Interviewer: What is the target?

Designer: An Rrf2 family transcriptional regulator from Eubacteriales, possibly just one domain of it.

Interviewer: Here is the target sequence: MIVSTKGRNALKLMMCLAQVDDQAYTPLKVISAQQNISLKYLENITSMLSKKKFVEAASGKGGGYRLSRPPEQYSVGEILRAVEESIEPVKCIENGTPICETADSCSTLPIWKGLSALINNYLNSITLADAVNYKDEGEDVT

And the starting 64-residue minibinder: GLSRRERAERLYEEAKRKINEKAKETDDEDYIEWARFILFILKRNLDEEGIEDILEEFIKVLEQ

Predicted structure:
Amino acid sequence: MIVSTKGRNALKLMMCLAQVDDQAYTPLKVISAQQNISLKYLENITSMLSKKKFVEAASGKGGGYRLSRPPEQYSVGEILRAVEESIEPVKCIENGTPICETADSCSTLPIWKGLSALINNYLNSITLADAVNYKDEGEDVT
Amino acid sequence: GLSRRERAERLYEEAKRKINEKAKETDDEDYIEWARFILFILKRNLDEEGIEDILEEFIKVLEQ
Repeated sequence: MIVSTKGRNALKLMMCLAQVDDQAYTPLKVISAQQNISLKYLENITSMLSKKKFVEAASGKGGGYRLSRPPEQYSVGEILRAVEESIEPVKCIENGTPICETADSCSTLPIWKGLSALINNYLNSITLADAVNYKDEGEDVT
Repeated sequence: GLSRRERAERLYEEAKRKINEKAKETDDEDYIEWARFILFILKRNLDEEGIEDILEEFIKVLEQ
């Protein structure tokens, strides 16, 4: 499975919010400038995250967005699933083409289900707080 | 013969080489980043039952 640009940017947004004062709201234009992500694209992402109650908005001067929970209370898996249609490995590895064209099957599907389980177990075990610390060490696990 | 873990480690190194080769052939950074993430997941799970089959299938995908 390939994490799309949308999933990467959602995680970047959440990580930015995790690194500020937990009482402060951050305007999207600040994140847009810091991460070089268009404001319109960030508005779309925050709409999805807000529907899941992952972020809170405040309007007016000094408004913006903040996390709804402490960073250690989000998994990377749930963040990605909030904005992606799917995080399954099938088709993403071959640019949307199934790896095996023969049948509904049977020969490779259990293999990909096994990989899916390993991926989901890992992503569900990594908190947003973990992701912030991991990135500071120079590796990107998403 | 090689143990299950040792066979899995050899397949892991082969997949790693294939990703490095693919990275020289393509500008699709998202594909390469995802492939490296899958490799990272597989490395953490080299003792899992069935990991060899997953590694073999992953290598086939990388060759396409």

Where do they meet?

Designer: The binder's second and third helices lie against a largely hydrophobic helical stretch of the target, from Thr108 to Leu123, and also reach its N-terminus and Arg8. All structures and binding changes here come from a computational model, not from measurement.

Interviewer: What happens with the binder swaps Glu33Asn/Ile38Met/Glu57Ser?

Designer: They are predicted to weaken binding sharply. Originally Glu33 forms a salt bridge with the target's Arg8, Ile38 rests on its Leu115, and Glu57 lies against its Thr108, Ile111 and Trp112. Serine may be too short to cover that patch, but the mutant has no reliable placement to show new contacts.

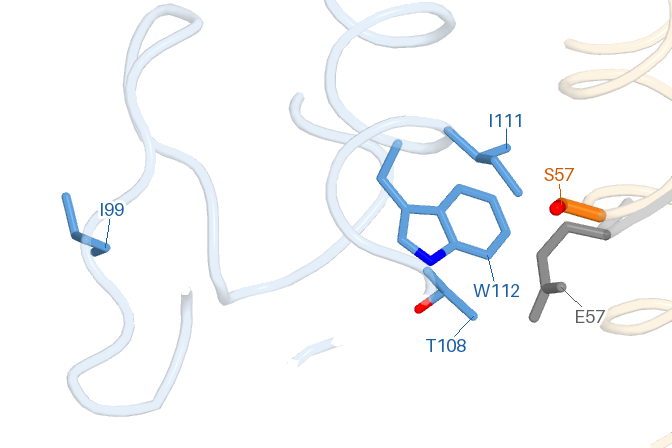
Glu57Ser near Thr108, Ile111 and Trp112, with the old side chain gray, the new one orange and target residues blue. The close-ups each come from a single predicted structure, whose polar contacts are dashed; the discussion ignores those that don't recur across predictions.

Interviewer: And Glu33Asn/Trp34Lys, in the second helix?

Designer: That is a predicted gain, and becomes the best design so far. Asn33 gives up the salt bridge and finds no steady partner. Trp34 sat against the target's Met1 and Ile2, whereas Lys34 only grazes Met1 and Pro89. Losing contacts doesn't explain the gain, though the bulky ring may have fitted the N-terminus poorly.

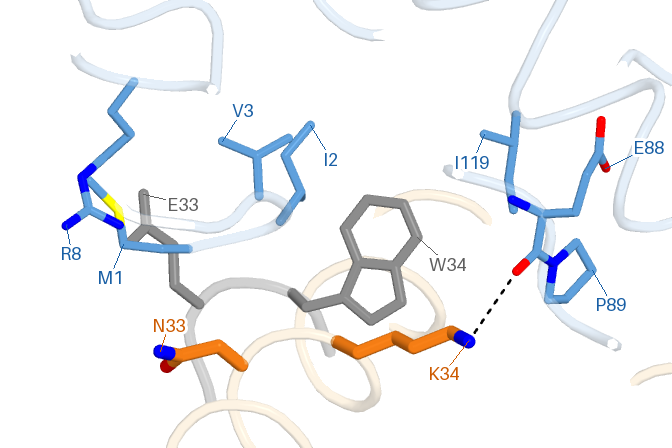
Trp34Lys and Glu33Asn near the target's Met1, Ile2, Arg8 and Pro89.

Interviewer: Building on that, Glu48Asn/Glu57Leu?

Designer: Affinity is expected to fall steeply, with no dependable binding arrangement. Glu48, in a loop, only brushes the target's Leu118, so I suspect position 57 more. Leucine looks suited to Ile111 and Trp112, but lacks glutamate's reach and charged tip.

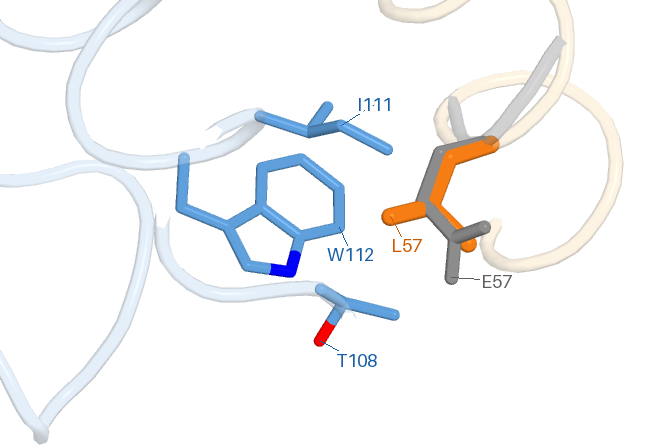
Glu57Leu, overlaid on the earlier pose, near the target's Thr108, Ile111 and Trp112.

Interviewer: How about Asn33Ser/Asp53Glu?

Designer: Predicted binding is essentially unchanged, so neither swap is kept. Ser33 gains a hydrogen bond to the backbone of the target's Ile2, while Glu53 only skims Ile111, which Asp53 rested against. The effects may cancel, or both may be small.

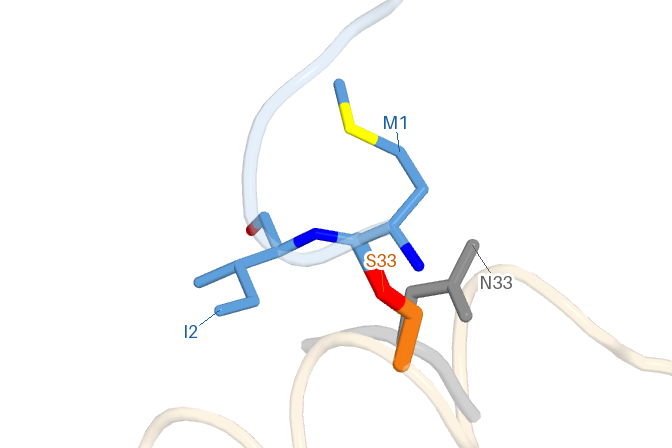
Asn33Ser beside the target's Met1 and Ile2.

Interviewer: What about Lys34His/Ile38Met/Glu57Trp?

Designer: A large predicted loss, with the binder's position left uncertain. Histidine replaces a lysine that hardly meets the target, but the other swaps alter established contacts with its Leu115, Ile111 and Trp112. Tryptophan might crowd a surface that slender glutamate fits.

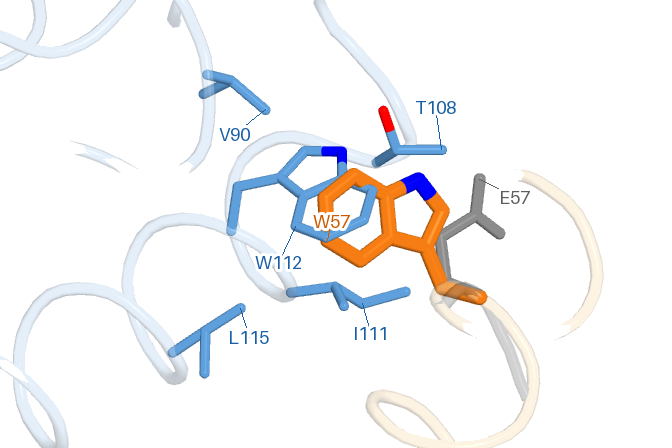
Glu57Trp, overlaid on the earlier pose, near the target's Ile111, Trp112 and Leu115.

Interviewer: And Ile41Met/Glu48Asn?

Designer: This pair is expected to reduce affinity greatly, leaving no trustworthy complex. Ile41 nestles among the target's Leu118, Ile119 and Tyr122. Methionine is also hydrophobic, but unbranched and more flexible, so it may fill that space less well. Asn48 could contribute too.

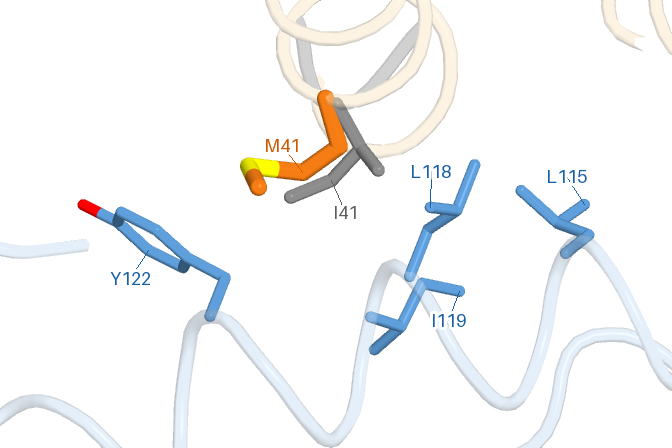
Ile41Met, overlaid on the earlier pose, near the target's Leu118, Ile119 and Tyr122.

Interviewer: What does Arg44Met/Glu48Asp/Ile54Leu do?

Designer: It is predicted to weaken binding severely, and no clear pose emerges. Arg44 lies against the target's Tyr122, and Ile54 against its Ile111, Gly114 and Leu115. Glycine lets a neighbouring helix approach closely, so even moving a side-chain branch could matter. The swap in the loop can't be excluded either.

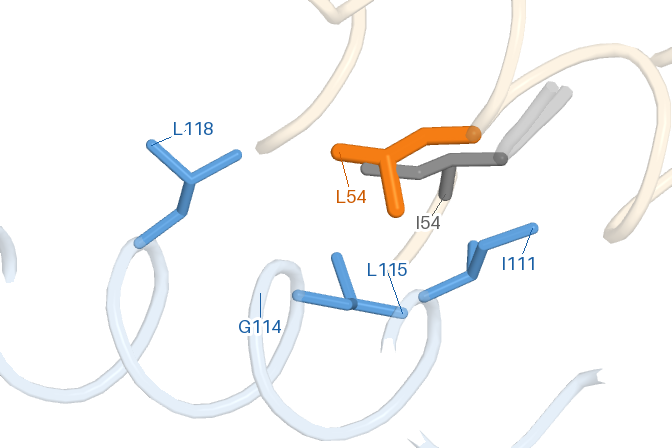
Ile54Leu near the target's Ile111, Gly114, Leu115 and Leu118.

Interviewer: And Lys34Ser/Phe37Leu/Phe40Leu?

Designer: These are predicted to strengthen binding greatly, making this the best design so far. Where Lys34 made only glancing contact, Ser34 hydrogen-bonds to the backbone of the target's Ile2 and Val3. Phe37 touched its Ile2, Ile119, Tyr122 and Leu123; Leu37 settles on Ile2 and Val3. Leu40 retains the contact with Tyr122.

Smaller side chains may let the target's N-terminus lie closer, with serine's hydroxyl securing its exposed backbone. No single swap can take the credit.

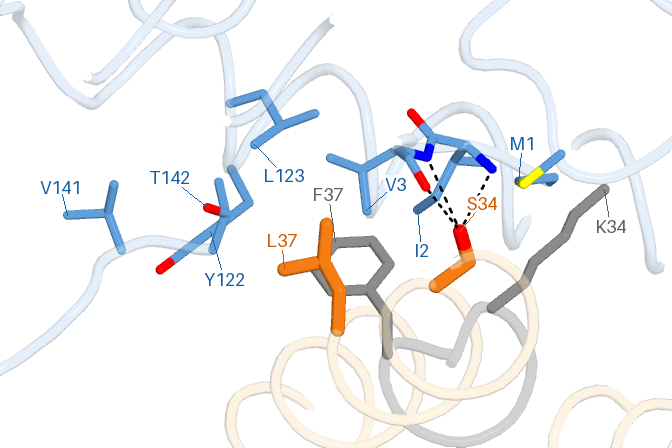
Phe37Leu and Lys34Ser near the target's Met1, Ile2, Val3 and Tyr122.

Interviewer: From that design, Asn33Leu/Ser34Lys/Val61Phe?

Designer: Expected affinity drops sharply, and the placement becomes unreliable. Asn33 by now rests against the target's Arg8, a less natural neighbour for leucine. Lysine was acceptable at 34 earlier, but here it displaces serine's backbone hydrogen bonds. Phenylalanine may also be too large where Val61 meets the target's Trp112.

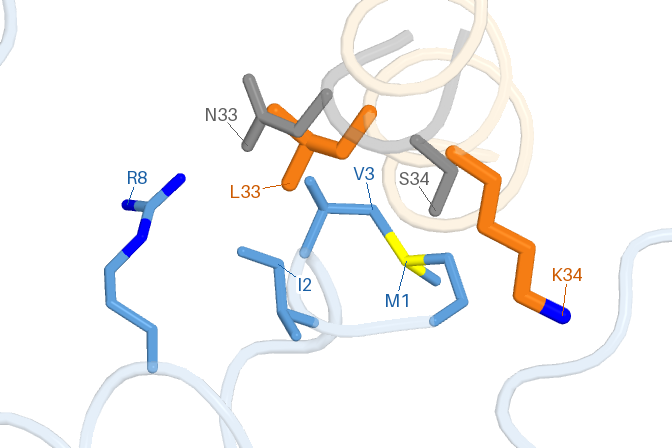
Ser34Lys and Asn33Leu near the target's Met1, Ile2, Val3 and Arg8.

Interviewer: What about Ile38Met/Asn45Leu/Ile54Gln?

Designer: The predicted loss is large, without a credible bound structure. Ile38 bridges the target's Ile2 and Leu115, and Asn45 meets its Leu118. Glutamine puts a polar amide where Ile54 covers a hydrophobic patch, a plausible cost alongside the other two changes.

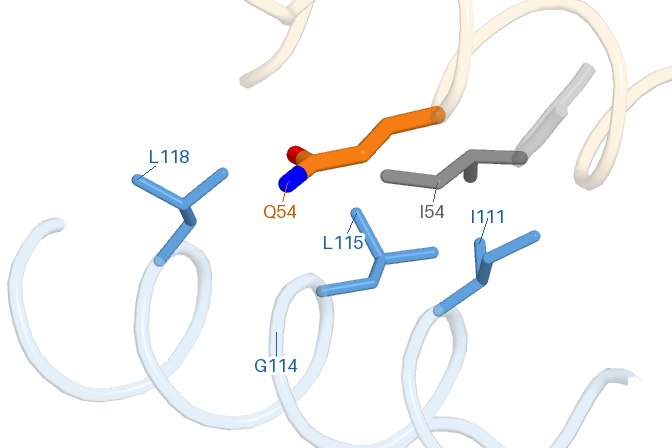
Ile54Gln near the target's Ile111, Gly114, Leu115 and Leu118.

Interviewer: And Ile54Glu/Glu57Ile, in the third helix?

Designer: Exchanging them is expected to reduce affinity drastically, and the pose is in doubt. Composition stays the same, but a charge would face the target's Gly114 and Leu115, where shedding water is probably costly. Isoleucine may also fail to span Thr108 to Trp112 as Glu57 does.

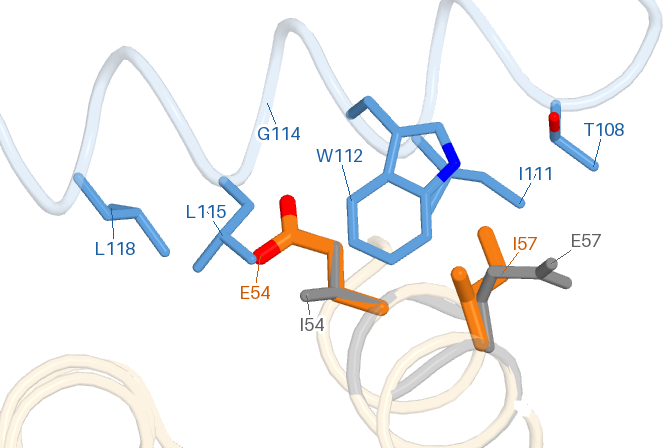
Glu57Ile and Ile54Glu, overlaid on the earlier pose, near the target's Ile111, Trp112 and Leu115.

Interviewer: How does Leu40Phe/Asn45Thr/Asp53Glu fare?

Designer: Predicted binding is far weaker, with no well-defined complex. Phe40 and Glu53 both appeared in earlier designs that docked, so neither is forbidden in itself. Threonine, branched and less comfortable in helices, might disturb Asn45's seat on the target's Leu118, or the ring may no longer fit beside Tyr122.

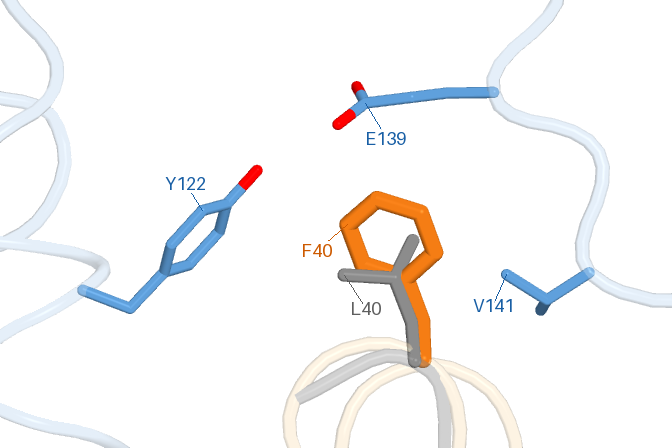
Leu40Phe near the target's Tyr122, Glu139 and Val141.

Interviewer: And Asn33Asp/Ser34Val?

Designer: A heavy predicted loss, with no convincing docking. Aspartate could in principle pair with the target's Arg8, which Asn33 touches. Valine, however, has no hydroxyl to offer the backbone of Ile2 and Val3, which may be the greater problem.

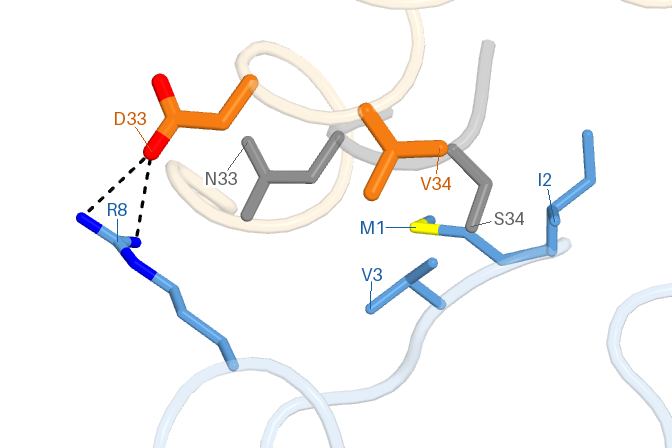
Ser34Val and Asn33Asp near the target's Met1, Ile2, Val3 and Arg8.

Interviewer: What about Ser34Glu/Glu57Val?

Designer: That mutant is predicted to weaken binding markedly, leaving the interface unresolved. Glutamate is longer than serine and cannot donate a side-chain hydrogen bond to the target's backbone. Valine shortens the side chain lying across Thr108, Ile111 and Trp112. Either could be responsible.

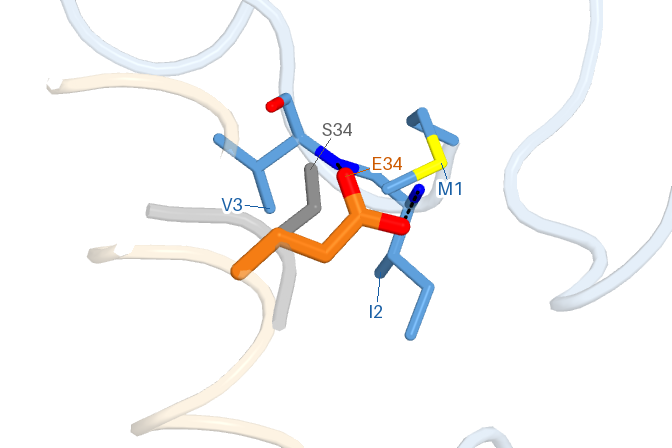
Ser34Glu beside the target's Met1, Ile2 and Val3.

Interviewer: And Ile38Leu/Arg44Phe?

Designer: Much lower affinity is expected, and the binder finds no assured position. Leucine reshapes the contact with the target's Ile2 and Leu115, while phenylalanine replaces a flexible, charged neighbour of Tyr122 with a rigid ring. Both seem chemically reasonable, and the old contacts don't explain the loss.

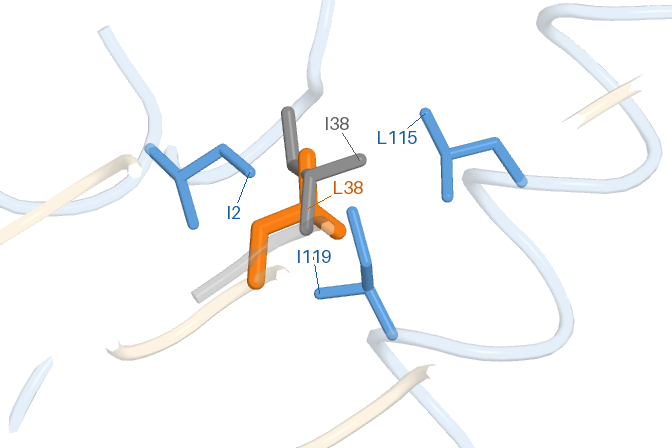
Ile38Leu near the target's Ile2, Leu115 and Ile119.

Interviewer: What does Leu42His/Asp53Arg give?

Designer: Another large predicted loss, without a dependable pose. Leu42 only grazes the target's Leu115 and Leu118, so histidine might instead upset the binder's own packing. Arginine reverses the charge and adds length where Asp53 meets the target's Ile111.

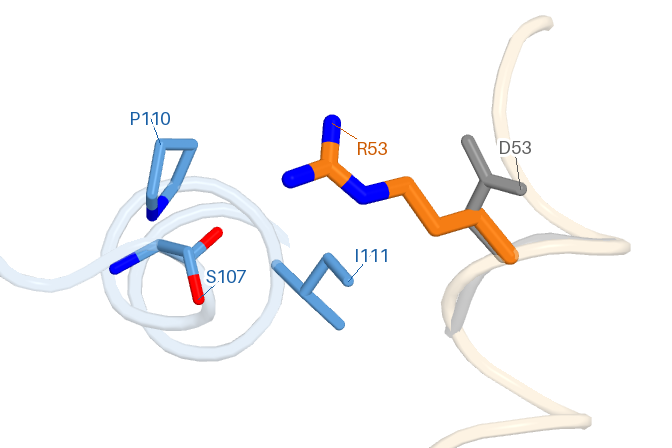
Asp53Arg, overlaid on the earlier pose, near the target's Ser107, Pro110 and Ile111.

Interviewer: Which design comes out best overall?

Designer: The one carrying Glu33Asn/Trp34Ser/Phe37Leu/Phe40Leu, with a large predicted gain over the start and a confidently modelled interface. Its unchanged Asp30 also touches the target's Met1 and Ser4 and hydrogen-bonds to Thr5.

Its sequence is: GLSRRERAERLYEEAKRKINEKAKETDDEDYINSARLILLILKRNLDEEGIEDILEEFIKVLEQ

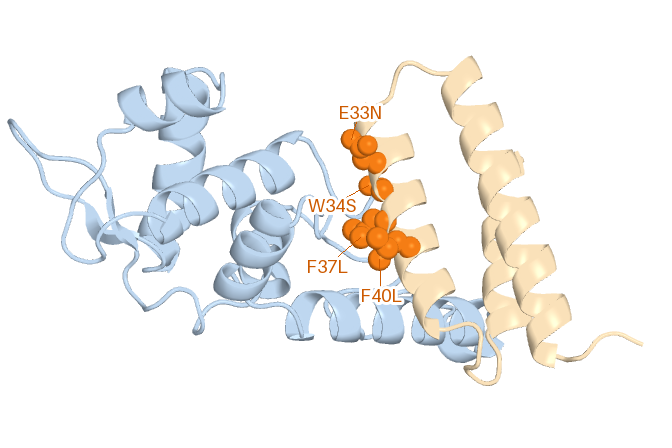
The final complex, target pale blue and binder pale orange, with side chains that differ from the start as orange spheres.

Interviewer: So what does this target want from a binder?

Designer: At the target's N-terminus, the predictions favor small hydrogen-bonding side chains, Asp30 and Ser34, with Leu37 against Ile2 and Val3. The salt bridge from position 33 to Arg8 appears dispensable.

Along the target's helical surface, they favor keeping the binder's branched Ile38, Ile41 and Ile54 over the patch from Ile111 to Ile119. Around that core, Leu40 and Arg44 meet Tyr122, Asn45 meets Leu118, and Asp53, Glu57 and Val61 cover Ile111 and Trp112.

They argue against polar residues at 54, losing the hydroxyl at 34, and replacing the long Glu57, even with something hydrophobic. Since the swaps always came in groups, these preferences remain inferences.